The binder covered a largely nonpolar surface of a PD-(D/E)XK nuclease family protein from Gammaproteobacteria, made up of a helix face, a neighbouring loop and the edge of a strand. It was a nanobody, numbered here sequentially along its chain, as is the target. All structures and outcomes below were computed, not measured, and real binding may differ.

Target sequence: FTAASRAEVPIAGRLNGRPVSGQIDRLIIEPGRIIIADFKTNDPAPGHPAEVPEAYVTQLALYRALLALIHADRPIEAWLVWT

Starting nanobody: QVQLVESGGGLVQAGDSLRLSCAASGRTSSINAMAWFRQAPGKEREFVAAIFWSSGNTYYADSVRGRFTISKDNAKNTVNLRMNSLKSEDTAIYYCAAMSLKPGSLRGRFRLKEYWGQGTQVTVSS

A model of the two together, with the target as the first chain:
Amino acid sequence: FTAASRAEVPIAGRLNGRPVSGQIDRLIIEPGRIIIADFKTNDPAPGHPAEVPEAYVTQLALYRALLALIHADRPIEAWLVWT
Amino acid sequence: QVQLVESGGGLVQAGDSLRLSCAASGRTSSINAMAWFRQAPGKEREFVAAIFWSSGNTYYADSVRGRFTISKDNAKNTVNLRMNSLKSEDTAIYYCAAMSLKPGSLRGRFRLKEYWGQGTQVTVSS
Repeated sequence: FTAASRAEVPIAGRLNGRPVSGQIDRLIIEPGRIIIADFKTNDPAPGHPAEVPEAYVTQLALYRALLALIHADRPIEAWLVWT
Repeated sequence: QVQLVESGGGLVQAGDSLRLSCAASGRTSSINAMAWFRQAPGKEREFVAAIFWSSGNTYYADSVRGRFTISKDNAKNTVNLRMNSLKSEDTAIYYCAAMSLKPGSLRGRFRLKEYWGQGTQVTVSS
């Protein structure tokens, strides 16, 4: 990571008036964008988008949407990364 | 680019049903999934339902499971949300989203691209 970076960042939102929470594995704040990353360690790493577990995609999309409501001042990129 | 247009919102009474549609146009062959999100006044945007294009698998928020059904029409690049047993808590602007995963330069890295519609209002009166 080439900018300010934070690990295991909690994120909260609401579902029907009740708090909803989760954890962003890595949050990177750059002058022109915010990057969130969710890291996975399961083998084998996918080689193509169709191989990515579908629950990971929906969860990441939700986290990006919640973060965008809080940080509306710049675009947010969201990544899934296998280590 | 992908453009999304929602339709089918309106004013209904509690217990009624309503069907939302979302038509996708543009570079639709790259879409991995389409989803519905909603936002009530003074509340944060929340996930409602998703359908994955290749598998047909569906996913629902707990608050709508059993009442809402997401489906797709591949021939029209359209996703529908059938909402049954509507409650006043379902009142919100409903947003259609399309989700694409783009591979990064290294194996096992994927960037999420999201495209959003402008929203359609659903109001459930008691």

Every mutation was made in the binder, and each trial was built on and compared with the best design so far.

## Trial 1: Leu112→Pro

Leu112, in CDR3, packed against the target's Leu60, Ala61 and Ala78 and made a backbone hydrogen bond with Ala78. Carrying Leu112→Pro, the binder was predicted to attach far less firmly. No reliable pose emerged. Proline lacks a backbone NH and leucine's reach, so both strand pairing and packing probably suffered.

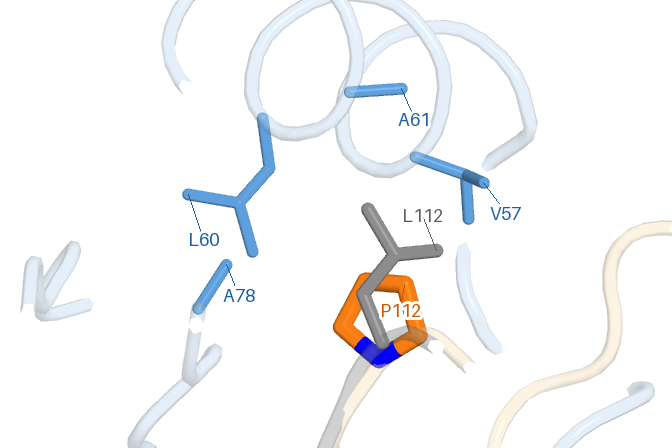
Leu112→Pro by the target's Leu60, Ala61 and Ala78, with the old side chain gray, the new one orange and target residues blue. These views use one predicted model apiece and draw its polar contacts as dashes; the text counts only contacts that most of the models share.

## Trial 2: Phe110→Gln

Phe110, also in CDR3, sat among the target's Pro46, His48, Pro49, Val52 and Trp82, its backbone hydrogen-bonded to Leu80. Phe110→Gln was likely a large setback. The complex could not be modelled with confidence, perhaps because a polar amide suits this greasy pocket poorly.

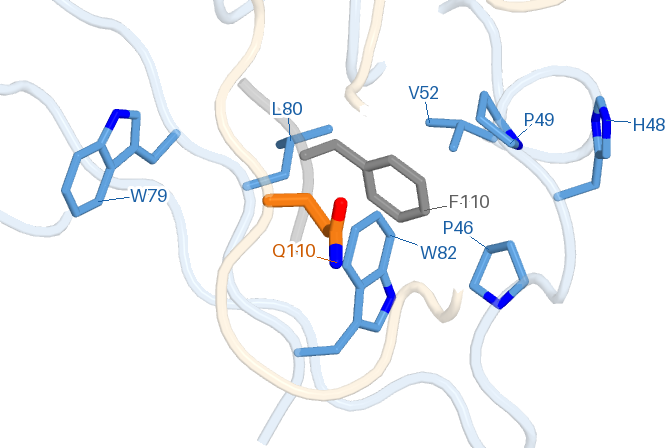
Phe110→Gln near the target's Pro46, Pro49, Val52 and Trp82.

## Trial 3: Phe110→His

Histidine next replaced the phenyl ring in that pocket. Put simply, Phe110→His was expected to make the binder stick much less tightly. Its placement was again uncertain, suggesting that a ring was not enough if it was polar.

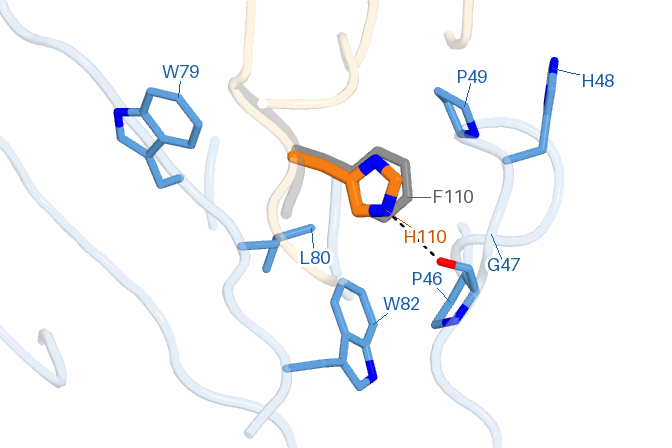
Phe110→His near the target's Pro46, His48, Pro49 and Trp82.

## Trial 4: Phe110→Ile

The same pocket was given branched, aliphatic isoleucine. Within the binder, this change left predicted affinity about the same, and it was not kept. Ile110 retained the target's Pro49 and Trp82 and the backbone bond to Leu80, while losing Pro46, His48 and Val52. Nonpolar bulk apparently mattered more than aromaticity.

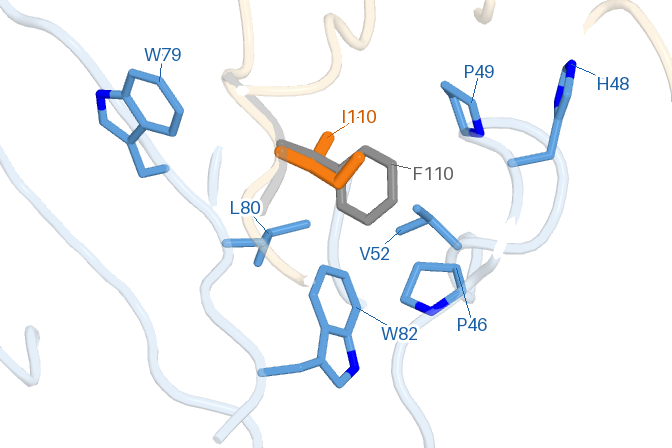
Phe110→Ile near the target's Pro49, Leu80 and Trp82.

## Trial 5: Asn32→Glu, Ser55→Thr, Arg111→Lys

Asn32 in CDR1 only grazed the target's Pro49, Ser55 in CDR2 hydrogen-bonded to its Glu54, and Arg111 in CDR3 lay against its Glu77 and Trp79. What this variant did to predicted binding was essentially nothing, so the starting design stayed. Glu32 now rested on Pro49, Thr55 added packing to its bond with Glu54, and Lys111 gained a salt bridge to Glu77. Extra contacts brought no net benefit.

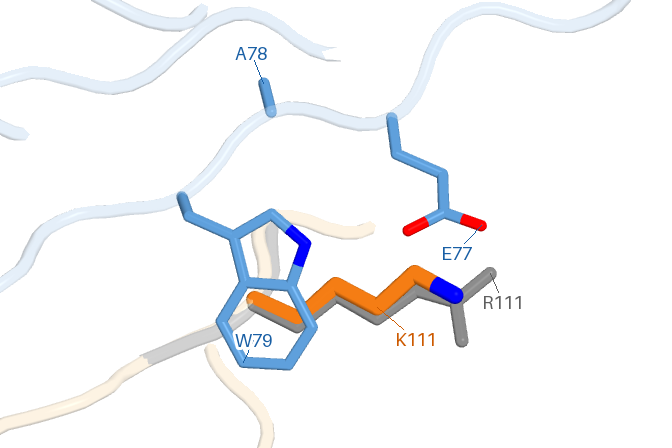
Arg111→Lys beside the target's Glu77 and Trp79.

## Trial 6: Phe110→Ser

Serine replaced the ring that lay between the target's loop and Trp82. Introducing Phe110→Ser sharply lowered predicted affinity, and no dependable pose was found. A small, polar side chain presumably left the pocket unfilled.

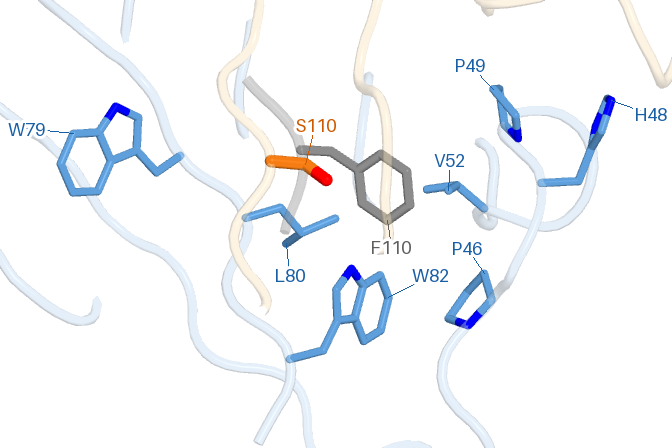
Phe110→Ser near the target's Pro46, Pro49, Val52 and Trp82.

## Trial 7: Phe110→Lys

Long, positively charged lysine took the same position. Carrying Phe110→Lys, the binder was expected to hold on far less firmly. It had no well-defined placement, plausibly because burying a charge among nonpolar residues is costly.

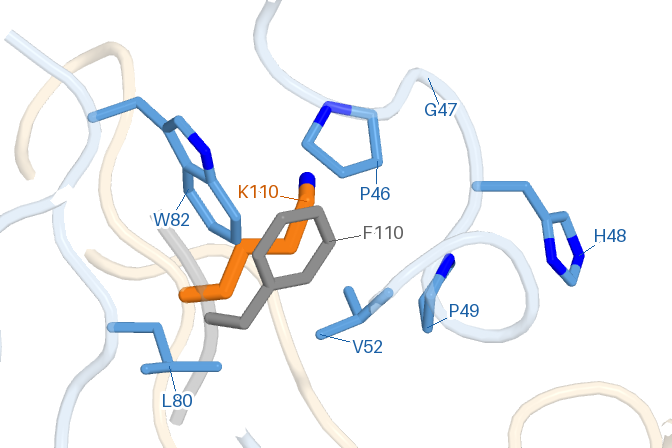
Phe110→Lys near the target's Pro46, Pro49, Val52 and Trp82.

## Trial 8: Tyr59→Trp

Tyr59, in CDR2, packed on the target's Glu54 and hydrogen-bonded to it. Tyr59→Trp was likely a setback. The pose became unreliable, and either the lost hydroxyl or the bulkier ring could have been responsible.

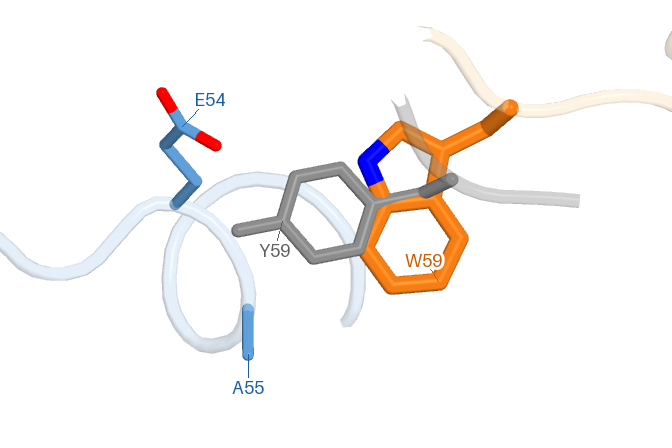
Tyr59→Trp beside the target's Glu54 and Ala55.

## Trial 9: Phe52→His

Phe52, in CDR2, lay across the target's helix at Glu54, Val57 and Thr58. Put simply, Phe52→His was predicted to make the binder stick much less tightly. Histidine may have lost packing without finding a polar partner, but with no trustworthy pose the cause remained unclear.

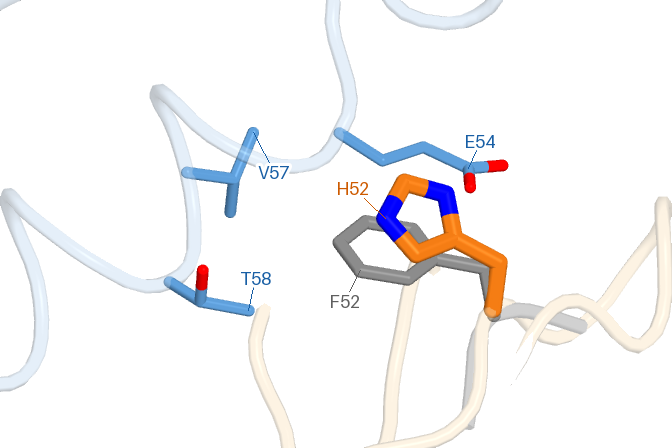
Phe52→His, laid onto the earlier design's pose, by the target's Glu54, Val57 and Thr58.

## Trial 10: Ser55→Pro, Tyr59→Arg, Leu101→Gly

Ser55 and Tyr59 both hydrogen-bonded to the target's Glu54, while Leu101 in CDR3 covered its Pro49, Val52 and Val57. Within the binder, these changes greatly decreased predicted affinity, leaving no convincing pose. They removed hydroxyls and a nonpolar side chain together, so no single one could be blamed.

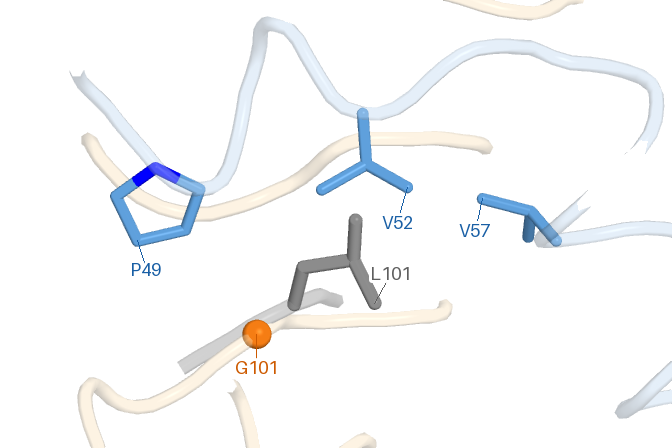
Leu101→Gly near the target's Pro49, Val52 and Val57.

## Trial 11: Asn32→Ser, Phe52→Met, Gly108→Ser

Asn32 brushed the target's Pro49, Phe52 rested on its helix, and Gly108 in CDR3 made a backbone hydrogen bond with its Trp82. What this variant did to predicted binding was reduce it, and the pose was uncertain. A side chain at position 108 might have disturbed the backbone pairing, though the other mutations could equally have contributed.

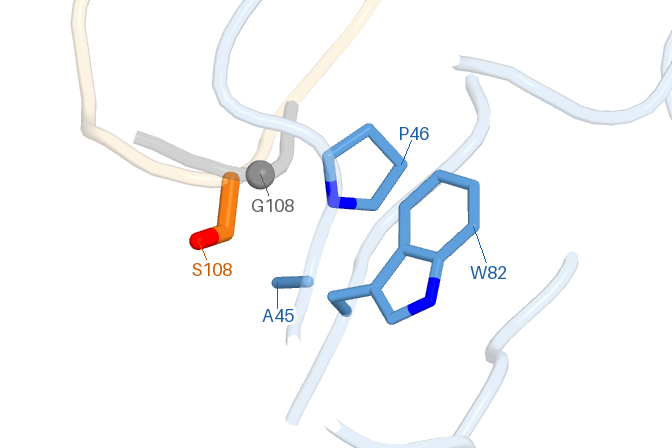
Gly108→Ser near the target's Ala45, Pro46 and Trp82.

## Trial 12: Phe52→Glu, Arg111→Pro, Glu114→Asp

Phe52 touched the target's helix and Arg111 its strand, while Glu114 in CDR3 packed on its Ala61 and Arg64 and formed a salt bridge with the latter. Introducing these mutations kept predicted affinity roughly level, and they were not retained.

The pose shifted. Glu52 hydrogen-bonded to the target's Thr58 but approached the like-charged Glu54. Pro111 touched only Trp79, and Asp114 kept the salt bridge. The target's Glu54 traded its bonds to the binder's Asn57 and Tyr59 for bonds to the backbone of Trp53 and Ser54. Gains and losses may have cancelled.

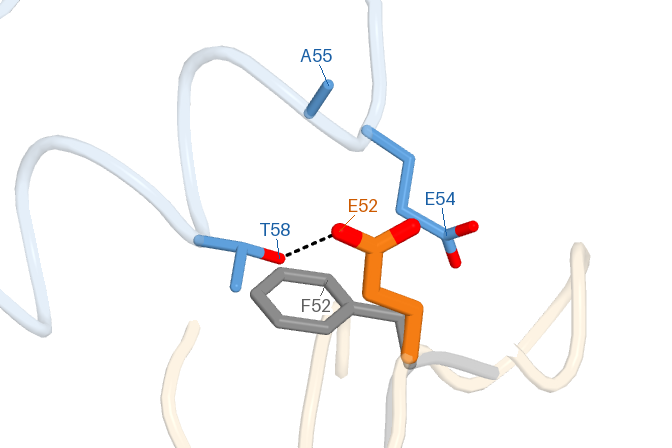
Phe52→Glu by the target's Glu54 and Thr58, with the old binder laid onto the new pose.

## Trial 13: Arg111→Gln

Arg111, lying against the target's Glu77 and Trp79, was changed alone. Carrying Arg111→Gln, the binder was predicted to attach more firmly, and this became the best design so far. Gln111 touched only Trp79. The contacts did not explain the gain, though they suggested that engaging Glu77 was unnecessary.

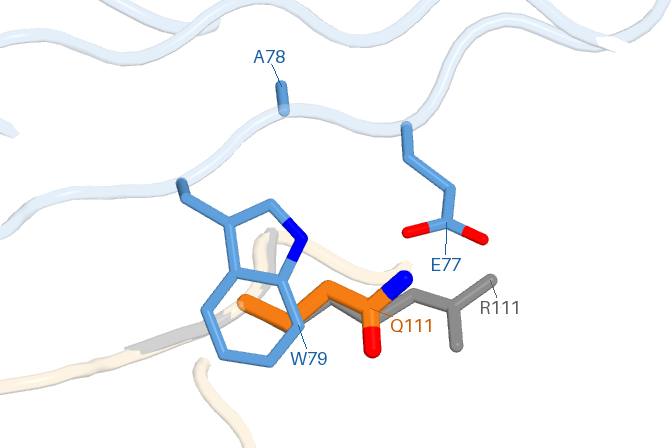
Arg111→Gln beside the target's Glu77 and Trp79.

## Trial 14: Phe52→Asn, Ser54→Arg, Met99→Phe

With Gln111 in place, Phe52 packed on the target's Glu54 and Val57, the binder's Ser54 had no lasting contact, and Met99 in CDR3 touched the target's Ala61. The combination was likely an improvement, and all three mutations were carried forward.

Asn52 hydrogen-bonded to the target's Thr58, and Phe99 remained on Ala61. Arg54 packed on the target's Ala50 and Glu54, bonded to Ala50's backbone, and engaged Glu54 through a salt bridge and a backbone hydrogen bond. Elsewhere, the binder's Asn32, Phe37 and Phe47 gained helix contacts, while Asn57 released Glu54. Better polar complementarity plausibly helped, but no mutation was isolated.

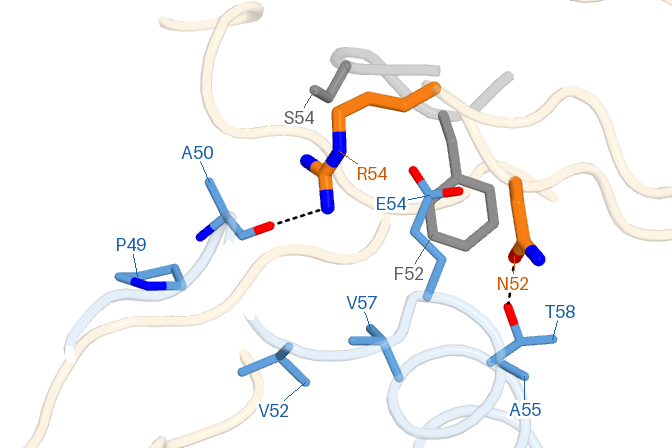
Phe52→Asn and Ser54→Arg near the target's Ala50, Glu54 and Thr58.

## Trial 15: Asn32→Asp

Asn32 now rested on the target's Val57. Put simply, Asn32→Asp was expected to make the binder stick less tightly, and it was dropped. Asp32 kept that contact, so packing did not account for the loss. Charge beside a nonpolar residue may have been costly, although Glu32 had been tolerated in an earlier combination.

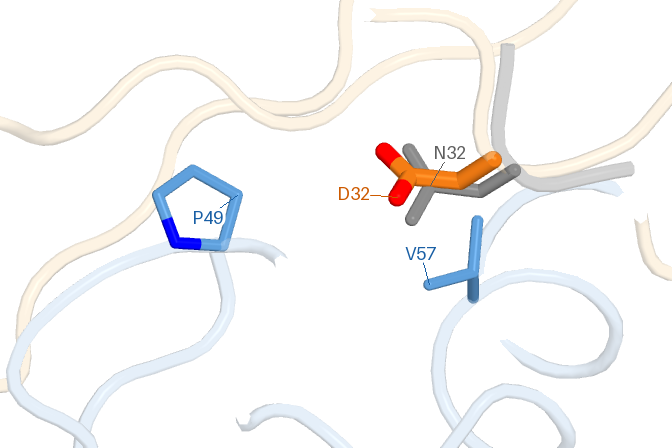
Asn32→Asp near the target's Pro49 and Val57.

## Trial 16: Arg54→Ser, Arg107→Pro, Arg109→Leu

Arg54 held the target's Ala50 and Glu54. In CDR3, Arg107 bonded to the backbone of the target's Ala45, and Arg109 to that of Trp82 while packing on Trp79 and Val81. Within the binder, these changes greatly decreased predicted affinity.

Ser54 kept only its backbone bond to the target's Glu54, Pro107 made no stable contact, and Leu109 packed as before without the hydrogen bond. New framework contacts with the target's Asn16 did not compensate. The lost polar interactions were probably responsible, in unknown shares.

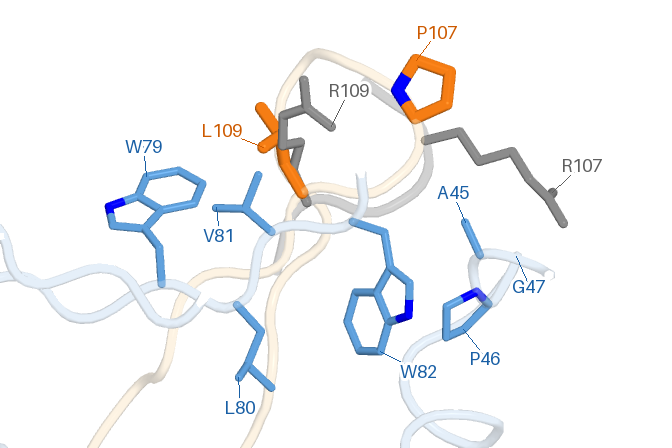
Arg107→Pro and Arg109→Leu near the target's Ala45, Trp79, Val81 and Trp82.

## Trial 17: Asn32→Ser, Leu101→Met, Glu114→Asp

Asn32 touched the target's Val57, Leu101 covered its Pro49, Val52, Val57 and Leu80, and Glu114 paired with its Arg64. What this variant did to predicted binding was essentially nothing, and it was not adopted. Ser32 stayed on Val57, Met101 lost only Pro49, and Asp114 kept the salt bridge, while the binder's Arg107 let go of Ala45. The swaps seemingly preserved the chemistry that mattered.

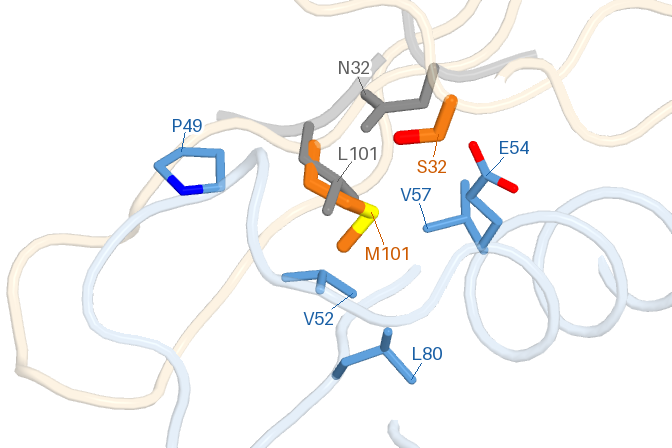
Leu101→Met and Asn32→Ser near the target's Pro49, Val52 and Val57.

## The final design

The overall best came from trial 14 and carried Phe52→Asn, Ser54→Arg, Met99→Phe and Arg111→Gln. It was predicted to bind far better than the starting design, with moderate confidence in the modelled interface.

Final sequence: QVQLVESGGGLVQAGDSLRLSCAASGRTSSINAMAWFRQAPGKEREFVAAINWRSGNTYYADSVRGRFTISKDNAKNTVNLRMNSLKSEDTAIYYCAAFSLKPGSLRGRFQLKEYWGQGTQVTVSS

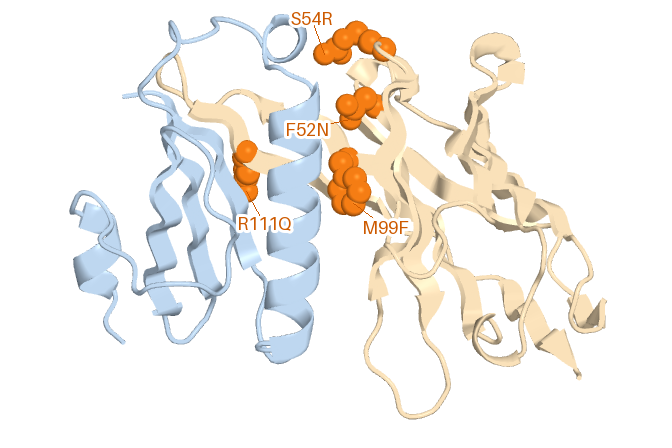
The final complex, with the target pale blue, the binder pale orange and the side chains that differ from the start as orange spheres.

## What the target wants

The predictions favored a CDR3 that paired its backbone with the target's strand, through Gly108, Phe110 and Leu112. Position 110 needed a sizeable nonpolar side chain, phenylalanine or isoleucine, against the target's Pro49 and Trp82. Leucine suited position 112, and leucine or methionine appeared to suit 101. Glutamine was preferred to arginine at 111, and either acidic residue at 114 could pair with the target's Arg64.

Around the target's Glu54 and Thr58, the predictions favored Asn52 and Arg54, tested only together with Phe99. They argued against polar or charged residues at binder position 110, proline at 112, histidine at 52, tryptophan at 59, aspartate at 32, and removing the arginines at 54, 107 and 109 together.